Q: The target is a DUF4174 domain-containing protein from unclassified Theionarchaea, possibly just one domain of it: MLALLVCALMMTSGLERSFFLEDDHPVCLVVVPDDASFSDLLTATQIAQEIVDLAGNGCPFSLIRFAGEISRQDTAEYNLILLGETGLELKGKSVKVAEGLYLLEDFFGTERDVLVVEDPQSLIEMLQDL

The starting nanobody, numbered sequentially, is: QVQLQESGGGLVQPGGSLRLSCAASGSIFSINEIGWYRQVPGKERELVATIERSGKTYFADSARGRFTISRGNAKNTVYLQMNNLKPEDTAVYYCWSLSLRYGLSDTWGQGTQVTVSS

Structure prediction before any mutation:
């Protein structure tokens, strides 16, 4: 009974290692507003560093994009982590997966997801626990 | 929300040329990528050409070498120049855009018919 309940809960989790990495290579981008504040950039760097640490290699700046730099190809190749004001309008269409974290599965029809981040600290802590 | 309006479709002889226009509402810096898809009845829409905010362009193999995509001087209009048109280019051409600023969405125009008739 308990094992089945734990498996069911784990199967409904929207944020696992596979959201961030495939074979220890990042498959996500940290997206900041085009007019990102210093706070937005610091937060983006902190999250990107946690992902690089999880991968065991890489440069965090390689994962960070301004919203206006995102292309059609990016939406097919990467899960997107939307920071600051970039994704907040999407909360109503999303599923809450943790405090201040909202997931849109397969949002562009490419089998890639979009994570809307209202509370970046929740994401940082989640990444540290992975 | 971005709104898109196409114009410039019509009838043309094989080997002819046609220029499609798409007028986008909103700032050009709020649009990540804009361009054209086309659809033949009974088939899925297919990419023809797009241009990113940076100016980088993408072309389907069927369009490469014959079509060019550009922005107008005011940067709220995108043009598809179609040269050496063939009967297989007959389709409804849709303007398409991607914008993260307006709720992370893609947007489609109403479509304009291009008919290449021998």

A: Every structure and effect here is a prediction, with no binding measurements behind it.

Q: The first variant combines I34V in CDR1 with L100P and Y102G in CDR3. I34 has no lasting target contact, L100 rests against target A67 and I70, and Y102 grazes target E89. What happens?

A: It is superior by the score and becomes the parent. P100 keeps A67, while V34 and G102 make little or no contact. Binder L98 and L104 gain target I70, and S105 gains target F107. Binder R53 loses its salt bridge to target D34, and L104 leaves target L90 and F107. The loop may be resettling, but no single swap can take the credit.

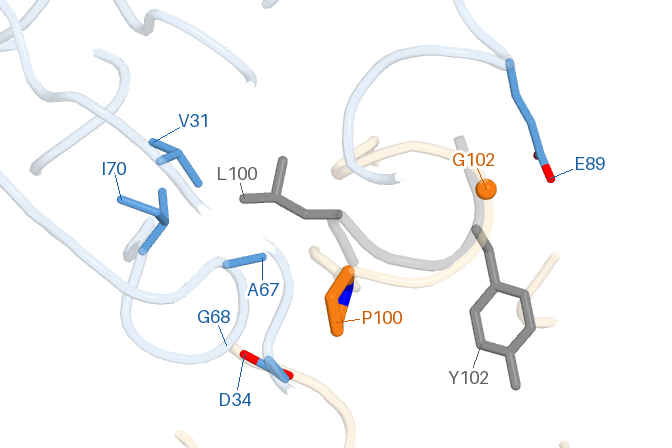
L100P and Y102G near target A67, I70 and E89, with old side chains gray, new ones orange and target residues blue. In every panel, a dashed line is a polar contact in that particular model; the discussion ignores those that don't recur across predictions.

Q: What about R53A in CDR2, where the arginine lies against target G68?

A: The variant is far inferior by the score, and no reliable binding pose emerges. Alanine may leave too little side chain here, though that small contact hardly explains such a drop.

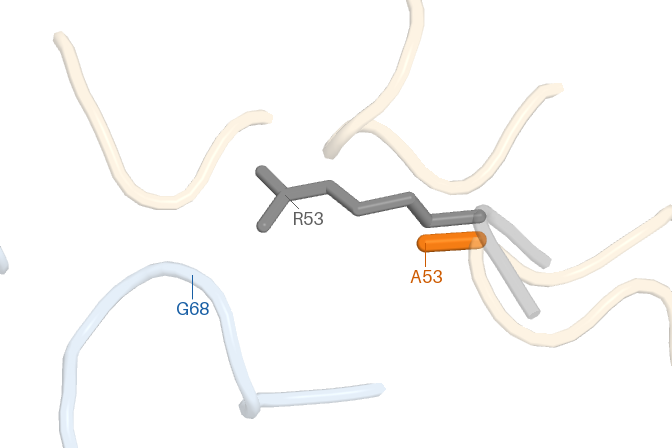
R53A beside target G68, overlaid on the parent's pose.

Q: Next come N32A in CDR1 and E52F in CDR2. N32 hydrogen-bonds to the backbone of target A67 and I70 and touches G68, while E52 brushes target S71.

A: By the score, this pair is much inferior, and its placement is uncertain. Alanine cannot make side-chain hydrogen bonds, a plausible cause, but the bulky phenylalanine could also be responsible.

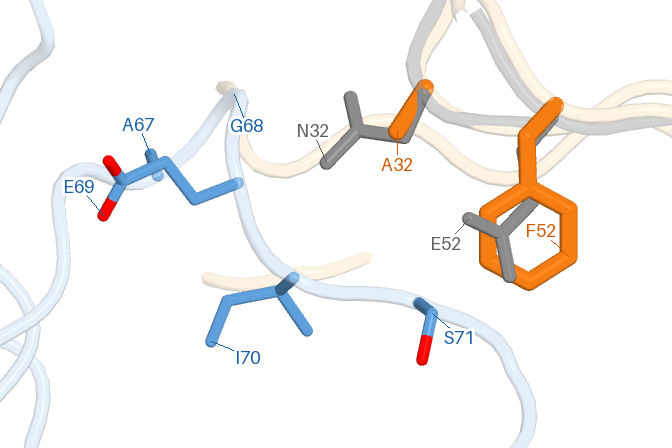
N32A and E52F near target A67 through S71, overlaid on the parent's pose.

Q: And E33K with S105D? E33, in CDR1, lies against target R72, forming a salt bridge and a hydrogen bond to its backbone. S105, in CDR3, touches target F107.

A: The result is greatly inferior by the score, with no dependable pose. Lysine would face a like charge, and aspartate would put a charge beside an aromatic ring. Either could hurt.

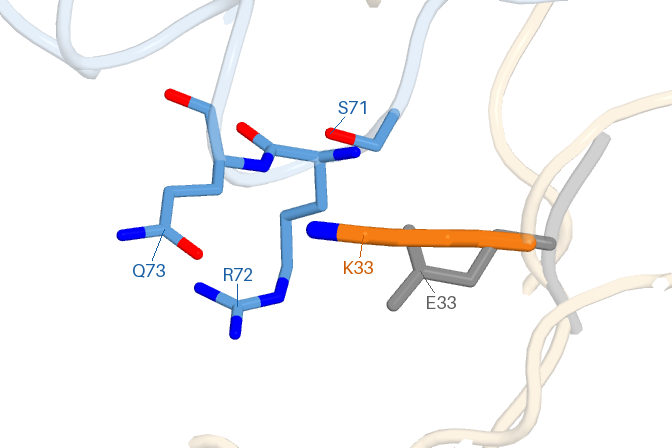
E33K near target S71, R72 and Q73, overlaid on the parent's pose.

Q: How does S105F do alone, replacing the serine that touches target F107?

A: It scores as far inferior, and the nanobody has no convincing placement. Aromatic rings can pack well together, but this position may lack room for one.

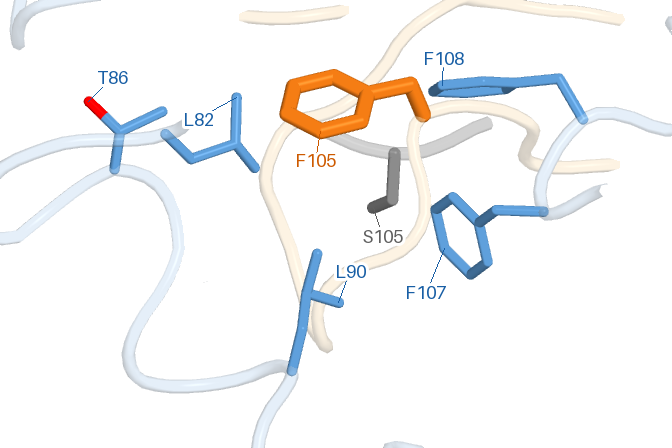
S105F near target L90, F107 and F108, overlaid on the parent's pose.

Q: Now R53H and D106H go in together. R53 touches target G68, and D106, in CDR3, lies against target F108.

A: This variant is far superior by the score and takes over as parent. H106 keeps F108 and hydrogen-bonds to the backbone of target F107, and binder L98 gains target T75. Histidine probably suits this aromatic patch better than a charged carboxylate, though the swaps are not separated. H53 has no stable contact, so losing G68 seems an unlikely explanation for the R53A result.

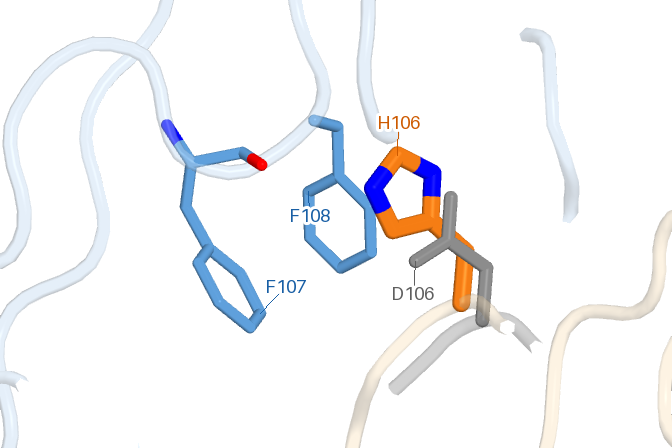
D106H beside target F107 and F108.

Q: What of N32H with P100Y? N32 still bonds to the backbone of target A67 and I70, and P100 only skims target D34 and A67.

A: The score rates it much inferior, and no trustworthy pose appears. Histidine may not reproduce asparagine's hydrogen-bond geometry, or tyrosine may crowd the loop.

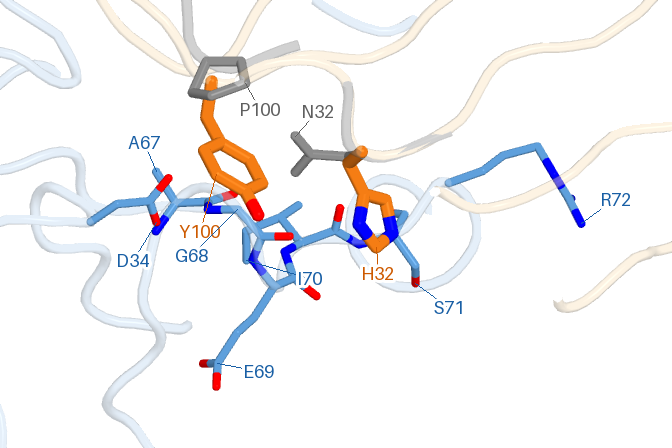
N32H and P100Y near target D34, A67 and I70, overlaid on the parent's pose.

Q: Suppose the only swap is E33K, at the glutamate paired with target R72?

A: That is far inferior by the score, again without a settled pose. The charge reversal is damaging by itself, most likely because repulsion replaces the salt bridge. The earlier drop with S105D therefore says little about that aspartate.

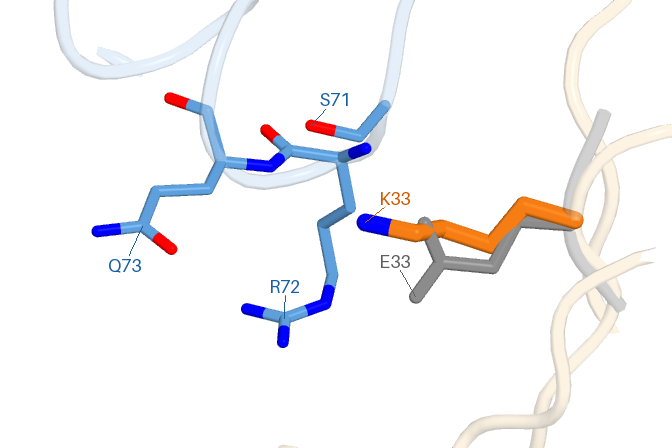
E33K facing target R72, overlaid on the parent's pose.

Q: Take T50N, L98I and S105N. T50, in CDR2, grazes target R72. L98, in CDR3, nestles against target I70, S71, T75 and F108, and S105 touches target F107.

A: Together they prove greatly inferior by the score, leaving the pose unresolved. Isoleucine branches closer to the backbone and may fit leucine's niche poorly, but either asparagine could contribute.

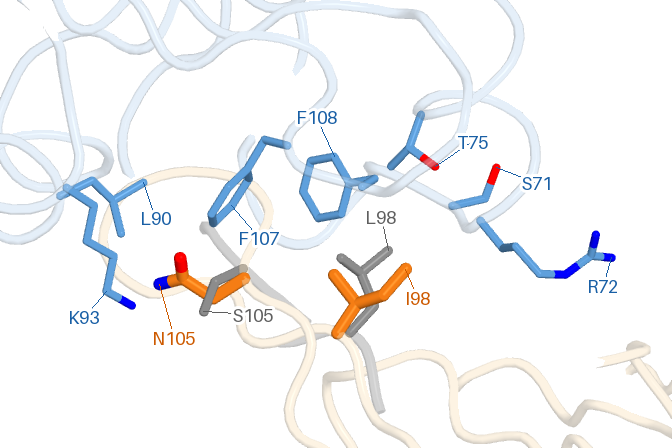
L98I and S105N near target S71, T75, F107 and F108, overlaid on the parent's pose.

Q: H53R, G102Y and H106D each restore a starting residue. H53 has no regular partner, G102 brushes target E89 and L90, and H106 engages target F107 and F108. How does that compare?

A: It is far inferior by the score. Y102 rests on target E89 and R53 skims target D34 and G68, but D106 holds no lasting contact. Binder L98 loses target T75, and L104 loses target L82 and its backbone hydrogen bond with target T86. This fits a useful role for H106 without isolating it.

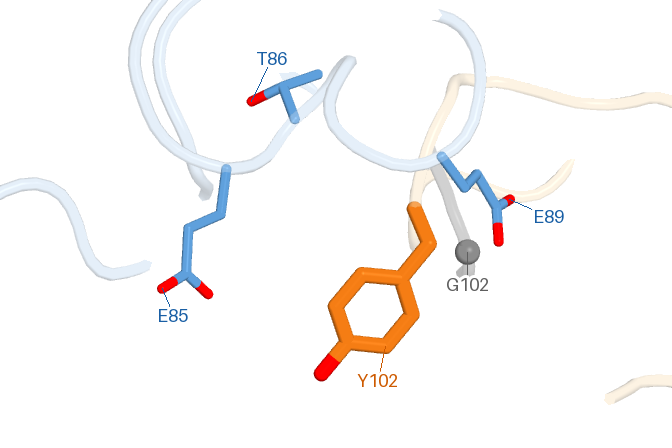
G102Y near target E85, T86 and E89.

Q: What does P100I do, given the proline's faint contact with target D34 and A67?

A: The score is essentially unchanged, so the parent stays. I100 meets target A67, I70 and F108. Binder R101 gains a salt bridge to target D34, and L104 gains target G87 and E89. However, binder L98 loses target I70 and S71, and N32 loses target G68. The gains and losses may cancel.

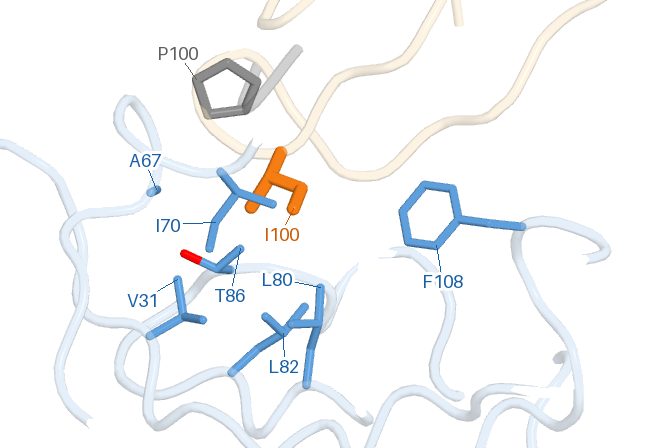
P100I near target A67, I70 and F108.

Q: Consider N32R and E33R, replacing the residues that bond to target A67, I70 and R72.

A: A much inferior score follows, with no credible pose. R33 probably repels target R72, as lysine would, and the long R32 may disturb the backbone hydrogen bonds.

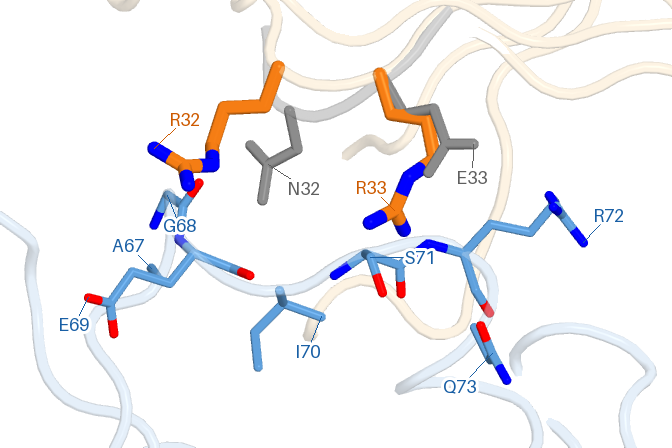
N32R and E33R near target A67, I70 and R72, overlaid on the parent's pose.

Q: What about W96R, G102K and L104Y in CDR3? W96 lies against target R72, and G102 grazes target E89 and L90. L104 contacts target I70 and L82 and shares a backbone hydrogen bond with target T86.

A: By the score the variant is far inferior, and its position is unclear. R96 would put another positive charge near R72, and Y104 would bring a larger, more polar group into a hydrophobic site. Their effects cannot be separated from that of K102.

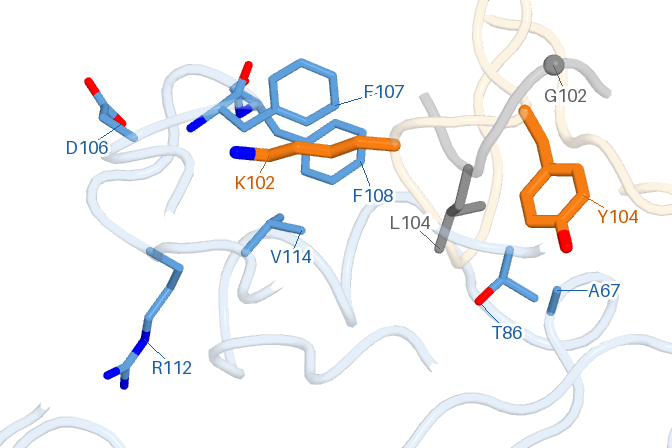
L104Y and G102K near target T86, F107, F108 and V114, overlaid on the parent's pose.

Q: And L98T, L104F and S105T? L98 sits among target I70, S71, T75 and F108, L104 meets target I70, L82 and T86, and S105 touches target F107.

A: This combination is heavily inferior by the score and yields no reliable pose. T98 offers less nonpolar surface, while F104 and T105 add bulk, so any of them could spoil the fit.

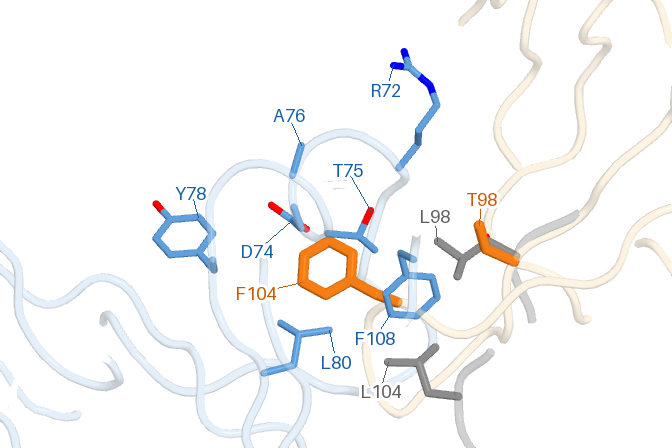
L104F and L98T near target T75, L80 and F108, overlaid on the parent's pose.

Q: How does P100A fare, replacing the proline that skims target D34 and A67?

A: It is superior by the score and becomes the parent. A100 rests on target A67, binder R101 forms a salt bridge with target D34 and touches G68, and L104 gains target L80. Binder N32 loses target G68, L104 loses target I70, and S105 loses target F107. P100I makes the same salt bridge with no net gain, so the likely advantage is that alanine frees the backbone without displacing L98.

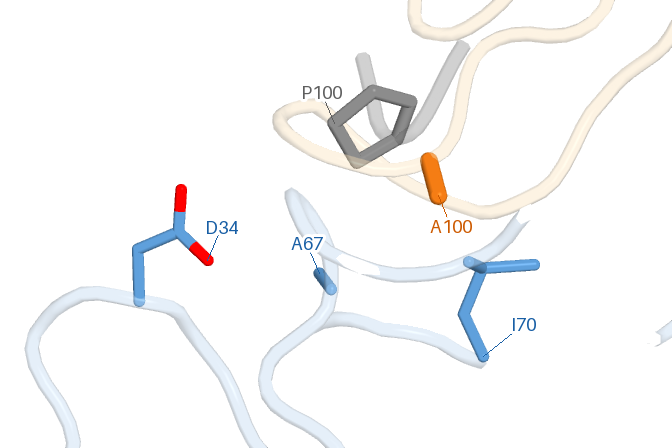
P100A near target D34, A67 and I70.

Q: Which design is best overall?

A: The P100A variant, which carries I34V, R53H, L100A, Y102G and D106H relative to the start. It is far superior to the start by the score, and its interface is predicted with confidence. Its sequence is: QVQLQESGGGLVQPGGSLRLSCAASGSIFSINEVGWYRQVPGKERELVATIEHSGKTYFADSARGRFTISRGNAKNTVYLQMNNLKPEDTAVYYCWSLSARGGLSHTWGQGTQVTVSS

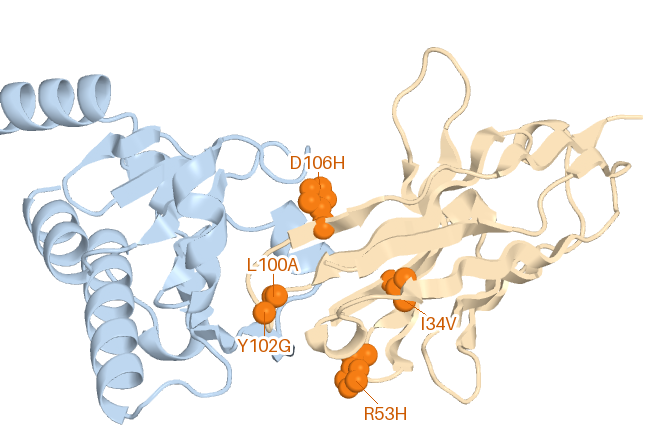
The final complex, with the target pale blue, the binder pale orange and side chains differing from the start as orange spheres.

Q: What does this target want from a binder?

A: The predictions favor a polar anchor in CDR1 and close hydrophobic packing from CDR3. Binder N32 bonds to the backbone of target A67 and I70. An acidic E33 pairs with target R72, which also rests against binder W96 and framework L47.

In CDR3, L98 fits among target I70, S71, T75 and F108, and L104 fills the site formed by target L80, L82, L90, F107, F108 and V114. H106 meets the two phenylalanines, and R101 pairs with target D34. Alanine does best at binder position 100.

The predictions argue most directly against lysine at binder position 33, alanine at 53 and phenylalanine at 105. Replacing N32, W96, L98 or L104 also looks risky, though those swaps appear only in combinations.